The binder covers a patch of an NlpC/P60 domain-containing protein from Schleiferilactobacillus, where a loop offers backbone groups, a tyrosine and a leucine amid several aspartates. Beside it lie a helix, a glycine-rich loop and the target's C-terminal end.

The target sequence is: MTKSINLDQVIGYMVVLQSHRITYSMAGSRTGADGTADCSGALYAALRAGGATDAGYVLDTDTLPAWLAYNGFIEIASNGAWSAQRGDVFIWGEKSQSAGGNGHTGIFVNEREIINCNYPENGIAIDQYHAFWEKAHRPYYRAYRYDAANARANQQVLDK

The starting minibinder, 87 residues long, is: MEKVKRVYVFQVKPKVPIVVFGAELESGKKKEFLPGALDEPIDEESYREYLKRRAEKEGVEVTEEDIEEMLKQYKEFNKKFLEKLKQ

Computed backbone of the complex, before any changes:
């Protein structure tokens, strides 16, 4: 039986990082362990705290999608409309074009707001997603939604 | 930029769809560029440019032969990954 991801624990971990006043840096731990994080590093650490598998490396926006799928997330939007909900993960940038400073990611705390580690706010913040996306000039986006049954099926296939 | 003795690609965790691109430098030092995802077929020309940019960021001078070797190894991992998904 594969381990389920607890989305409330994921979001709660992001809130803990926020409460510790983690600042933004693409250098260092990237996860908050040294007091700094970036968008994908914070999210990776939060997903790990919620039960996601150890990837062996702190992932970035180019590598998160494959690992999200391995952990049961389903791509529910590719630059198209979707009705966001708590626990949805967004990634900005086209595939293989988002890494480093070229992309962004975070997790929805409800249908309109995200919690994310970002440069303009120098750390972890809750932002209104649509306004944040518009201010960033409407980047290409993908969205992912957790489904525990999908995680089990994918891991069983790859484990063979 | 330091010259490369050889390049390699390896999977960090068995079965997790993540590989790492790396270089052993003539100094004996090792540099890892960043993980790559095993996933749908890549656009090879775009990926060559990606690998060049990452090597440059790490201060590593890669040849065209080094890039082709990294890409070759990646494609072997990716092919095996995709074959498993179809079973």

All structures and effects here are computed predictions, with no binding measured.

At the start, the binder loop from Val12 to Pro17 meets target Asp54, Gly56, Ala66, Tyr70, Leu158 and Asp159. The binder's second and third strands cover target Tyr57, Leu59 and Thr63, and Phe81 in its second helix rests against target Leu158. Each design is made from the best one so far, called the reference, and compared with it.

The first design combines Q11A and K15S, and predicted affinity falls. Both positions are in a binder loop. Gln11 has no lasting target contact, whereas Lys15 lies against target Leu158 and Asp159 and hydrogen-bonds to the latter's backbone. Serine may be too short to do the same, but the variant cannot be placed reliably, and neither edit can be blamed alone.

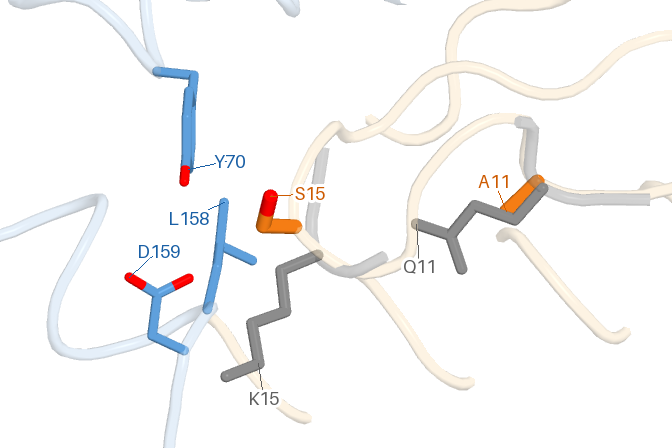
The K15S and Q11A edits are shown with target Tyr70, Leu158 and Asp159, with old side chains in gray, new ones in orange and target residues in blue. Here and below, any dashes link polar atoms that lie close in one sampled model; the text counts only contacts that most of the models share.

With I18T, the modelled interaction gets much weaker. Ile18, in the binder's second strand, sits against target Leu59, and with threonine there is no dependable binding arrangement. Threonine keeps the branched shape but is smaller and carries a hydroxyl, which probably makes it a poor partner for leucine.

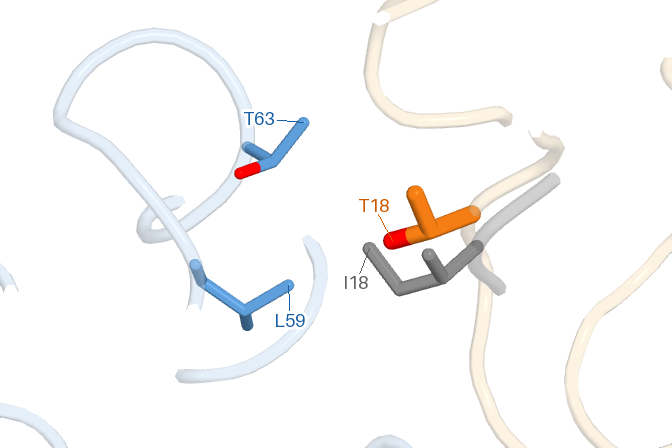
I18T is overlaid on the reference pose beside target Leu59 and Thr63.

P17L is strongly disfavored by the calculation. Binder Pro17 fits against Ala66 and Tyr70 on the target helix, while the leucine variant's position is uncertain. Leucine is also nonpolar, so the site may need proline's compactness, or the restraint its ring places on the loop.

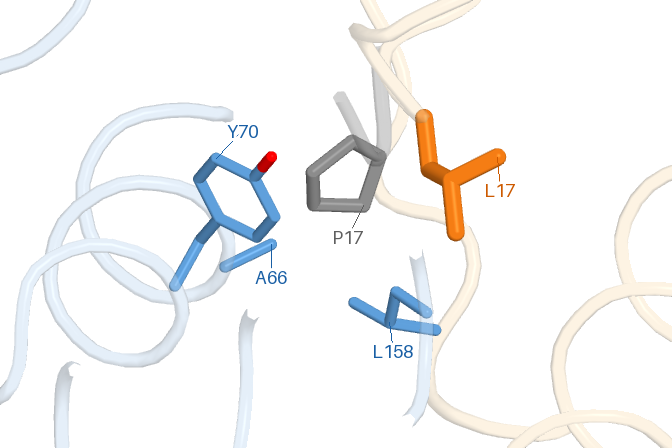
P17L is superimposed on the reference pose with target Ala66, Tyr70 and Leu158.

V12N and K57R come together, and predicted affinity rises. In the binder loop, Asn12 keeps valine's contact with target Gly56 and adds a hydrogen bond to its backbone, which an amide side chain can make and valine's cannot. In the binder's first helix, Lys57 has no steady partner, while Arg57 grazes the target from Ala99 to Asn102. Binder Lys13 and Val16 gain contact with target Ala55, although binder Lys15 loses target Leu158 and its hydrogen bond to the Asp159 backbone. The new bond is a plausible contributor, but the edits are not tested separately. Both carry forward in the new reference.

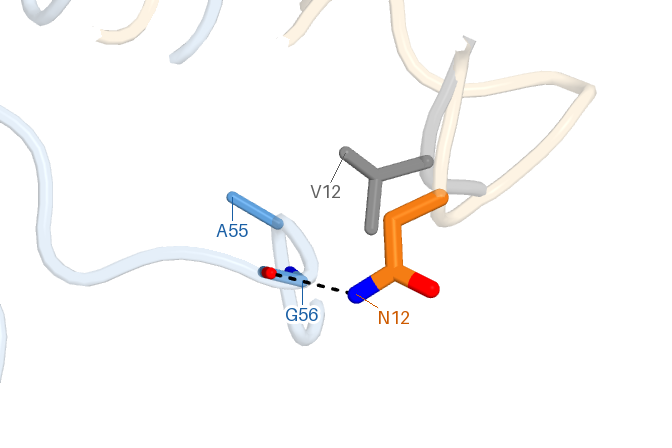
V12N appears beside target Ala55 and Gly56.

The predicted effect of A37Q is strongly negative. Ala37, in the binder's third strand, sets its methyl group against target Thr63. The glutamine variant finds no convincing placement, suggesting that there is little room for a long polar side chain.

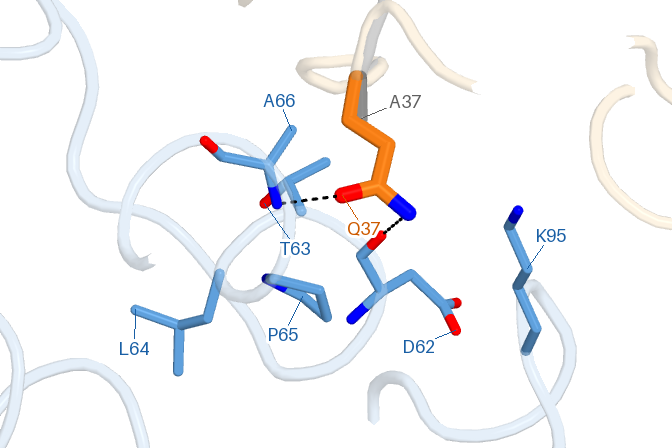
A37Q is shown among target Asp62, Thr63, Leu64, Pro65, Ala66 and Lys95.

Pairing N12Q with K84W makes the modelled interaction far weaker. Binder Gln12 still touches target Gly56 but loses the backbone hydrogen bond, perhaps because the extra methylene misplaces its amide. In the binder's second helix, Lys84 only skims target Val157, Leu158 and Lys160, whereas Trp84 presses against Val157, Leu158 and Asp159. Binder Lys15 also recovers its starting contacts. Added contact is thus no guarantee of a better prediction, although the cost cannot be assigned to either edit.

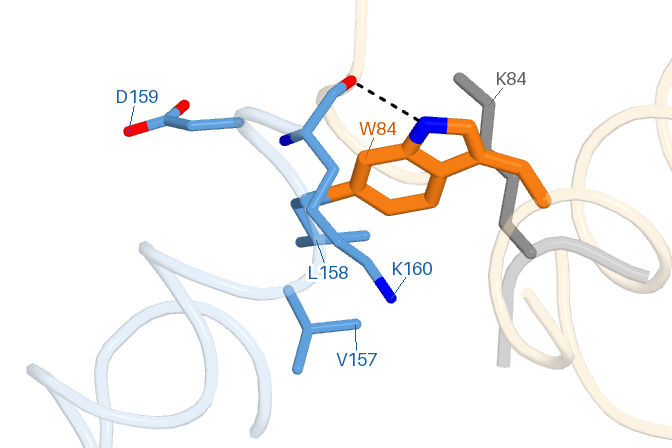
K84W is drawn with target Val157, Leu158, Asp159 and Lys160.

A37M with E40L is predicted to be very damaging. In the reference, binder Ala37 meets target Thr63, and Glu40, in a binder loop, forms a salt bridge with target Lys95. The variant's placement is too uncertain for its contacts to be read. Crowding by methionine would agree with A37Q, but leucine also removes a charge, so the cause stays open.

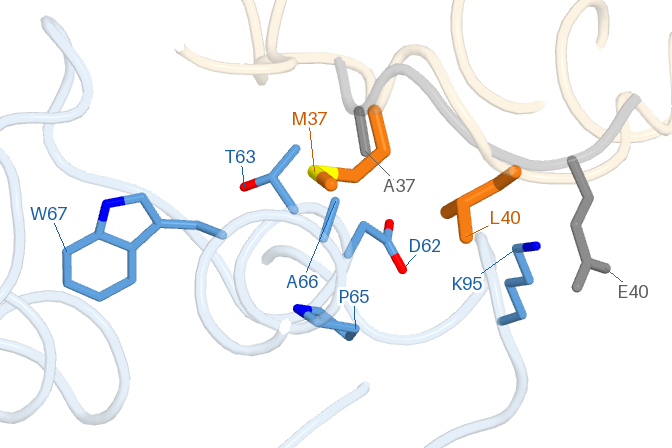
A37M and E40L are laid onto the reference pose near target Asp62, Thr63, Pro65, Ala66, Trp67 and Lys95.

With E40K alone, predicted affinity rises sharply. The charge reversal removes the salt bridge to target Lys95, and binder Lys40 takes up no stable contact of its own. Elsewhere, binder Phe33 gains a backbone hydrogen bond to target Tyr57. Releasing the bridge may let the third strand settle better, or a positive charge may suit this aspartate-rich surface, though the contacts prove neither. This design becomes the reference.

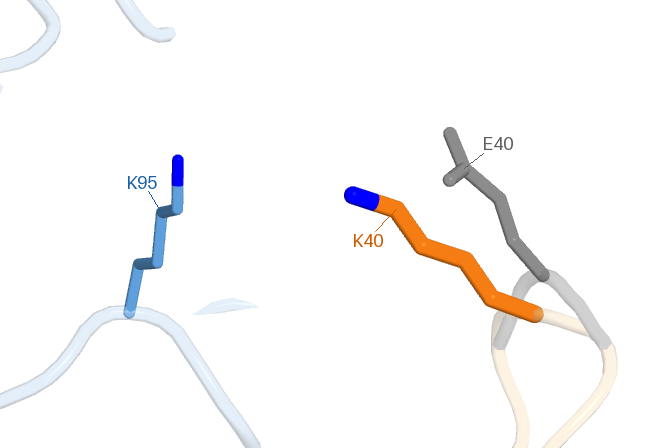
E40K is shown with target Lys95.

K15E together with F33L is predicted to be tolerated, with essentially no change. Binder Lys15 has a salt bridge to target Asp159 in this reference, while the like-charged Glu15 only brushes target Tyr70, Leu158 and Asp159. In the binder's third strand, Leu33 retains the backbone hydrogen bond to target Tyr57, but neighboring Glu32 loses its own. Binder Tyr47 gains a hydrogen bond to target Asp62, which may compensate. Neither edit is kept.

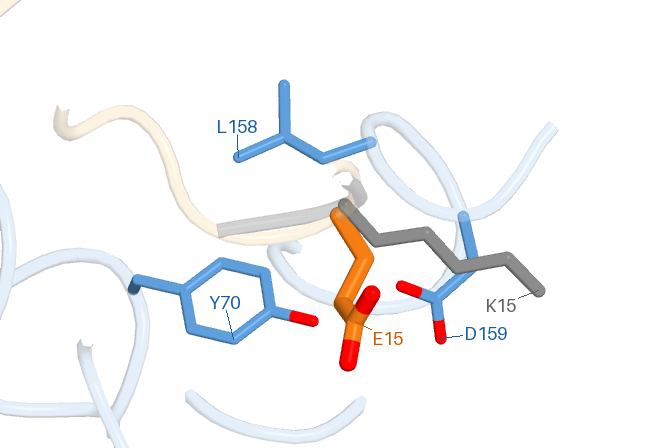
K15E appears with target Tyr70, Leu158 and Asp159.

For I18V plus Y50F, predicted affinity falls steeply. Binder Val18 still reaches target Leu59, despite being smaller than isoleucine. Tyr50, in the binder's first helix, leans on target Asp62 and hydrogen-bonds to it, whereas Phe50 lacks the hydroxyl and scarcely reaches target Asp62 and Ser96. Binder Glu32 also loses its backbone bond to target Tyr57. The missing hydroxyl is a reasonable suspect, though valine may share the cost.

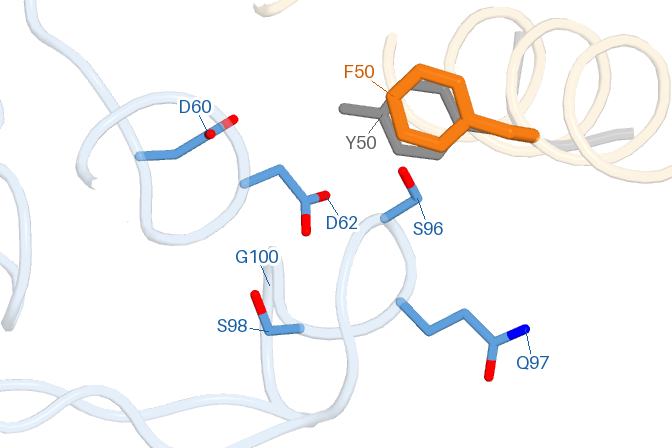
Y50F is drawn among target Asp60, Asp62, Ser96, Gln97, Ser98 and Gly100.

A design carrying R57N and Y74L is heavily disfavored by the calculation. Binder Arg57 lightly touches target Gly100 and Gly101, and the shorter asparagine holds no contact. Position 74, in the binder's second helix, has no steady target partner before or after. The backbone bond from binder Phe33 to target Tyr57 disappears, but contacts at the edited sites do not explain so large an effect.

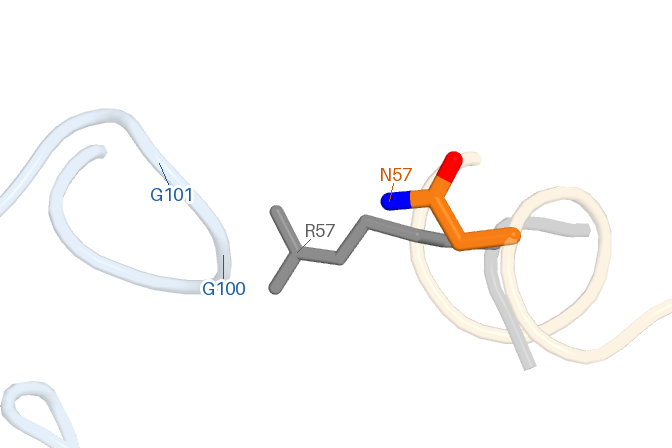
R57N is shown near target Gly100 and Gly101.

F33L by itself has a large negative predicted effect. The binder shifts, Leu33 keeps only a glancing contact with target Tyr57, and binder positions 32 and 33 both lose their backbone bonds to it. Binder Lys13 also leaves target Ala55. The phenyl ring may help hold the strand in place. Since the same edit is tolerated alongside K15E, its effect appears to depend on context.

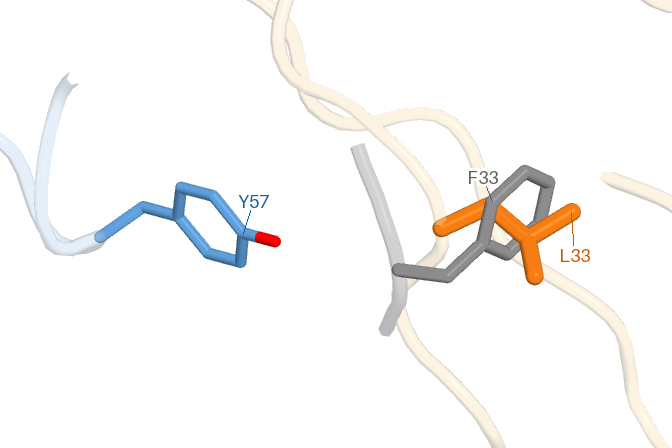
F33L is drawn beside target Tyr57.

When A37S accompanies D39H, the modelled interaction gets much weaker. Binder Ala37 contacts target Thr63, and Asp39, in the following binder loop, lies against target Ala66. No trustworthy arrangement emerges for the variant. Serine adds a hydroxyl at a seemingly tight site and histidine replaces an acid with a bulkier ring, so either could interfere.

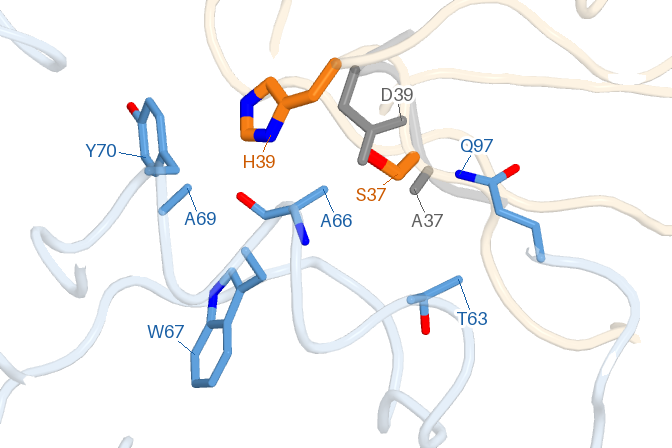
A37S and D39H are overlaid on the reference pose with target Thr63, Ala66, Trp67, Ala69, Tyr70 and Gln97.

N12P and R53K together are predicted to be highly damaging. Binder Asn12 hydrogen-bonds to the backbone of target Gly56, while Arg53, in the binder's first helix, just reaches target Ala99. Proline cannot donate a hydrogen bond and may distort the loop. That is only an inference, since the edits are paired and the variant's position is unresolved.

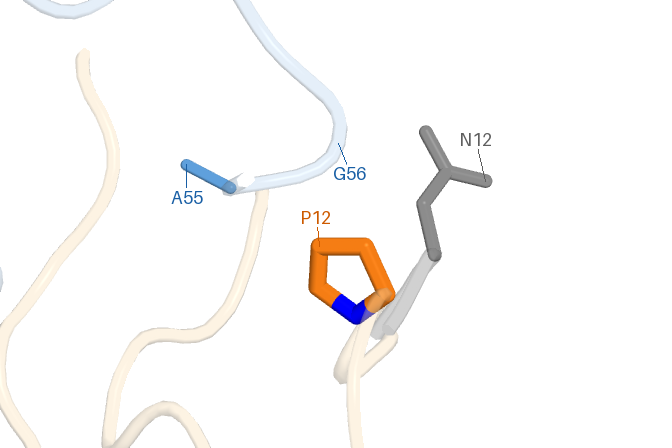
N12P is superimposed on the reference pose beside target Ala55 and Gly56.

Combining R53Q and K84F sends predicted affinity far down. Binder Arg53 has only its faint contact with target Ala99, but binder Lys84 now rests on target Leu158 and hydrogen-bonds to its backbone. Phenylalanine offers nonpolar surface without lysine's donor group, and both edits remove a positive charge. With no reliable placement for the variant, these explanations cannot be separated.

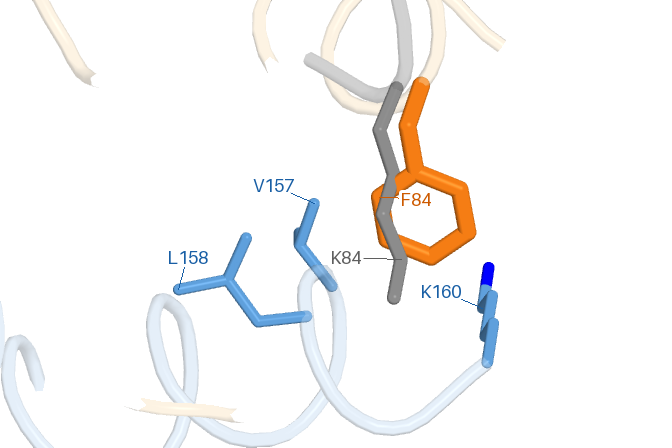
K84F is laid onto the reference pose with target Val157, Leu158 and Lys160.

F33L paired with R53K is strongly disfavored by the calculation. Binder Lys53 gives up arginine's marginal contact with target Ala99. Binder Leu33 keeps the backbone bond to target Tyr57, but binder Glu32 loses its bond and the binder moves. That bond is also lost in the tolerated K15E and F33L design, so the movement seems to track the penalty better than the bond does.

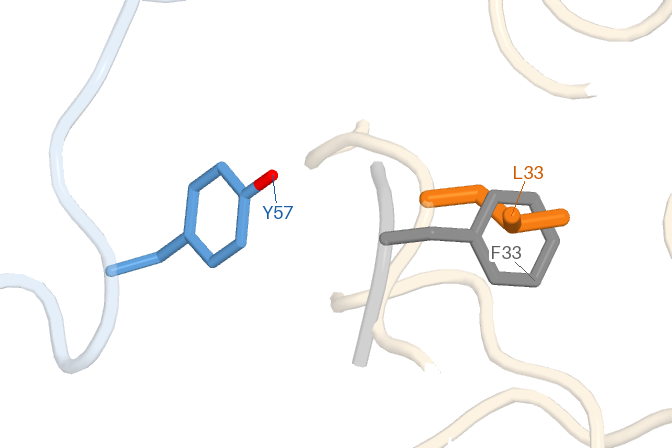
F33L appears with target Tyr57.

The best design overall carries V12N, E40K and K57R. Its interface is confidently modelled, and its predicted affinity is far above that of the start.

Its sequence is: MEKVKRVYVFQNKPKVPIVVFGAELESGKKKEFLPGALDKPIDEESYREYLKRRAEREGVEVTEEDIEEMLKQYKEFNKKFLEKLKQ

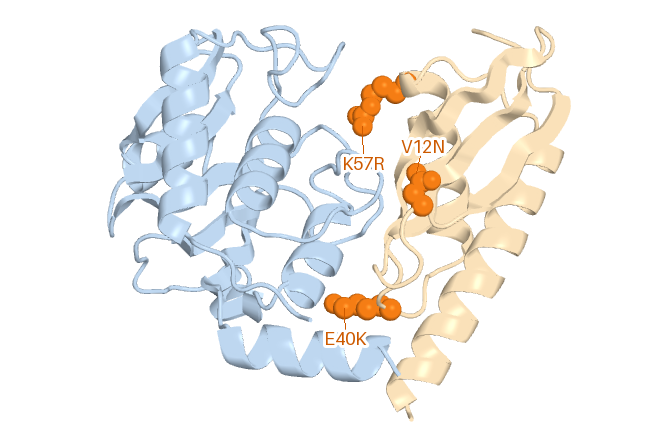
The final complex shows the target in pale blue and the binder in pale orange, with the V12N, E40K and K57R side chains as orange spheres.

Against this target, the predictions favor hydrogen bonds to the loop at Gly56 and Tyr57, supported by closely fitted nonpolar contacts. On the binder, that means asparagine at 12 and a strand whose backbone at 32 to 34 meets target Tyr57, with phenylalanine the safer choice at 33. Single edits support compact Pro17 against target Tyr70, hydrophobic Ile18 against target Leu59 and small Ala37 against target Thr63. Binder Val16, Val20, Pro35 and Phe81 add nonpolar contact but are not varied.

Around these, the predictions favor positive charges and hydrogen-bond donors. Binder Lys13, Arg54 and Tyr50 pair with target Asp54, Asp60 and Asp62 respectively, and binder Lys84 meets the backbone of target Leu158, though none is tested alone. Lysine is preferred to glutamate at binder position 40, even at the cost of a salt bridge. The changes to avoid are extra bulk at 17 or 37 and a small polar residue at 18. Paired edits argue, less firmly, against glutamine or proline at 12, removal of the hydroxyl at 50 and an aromatic ring at 84.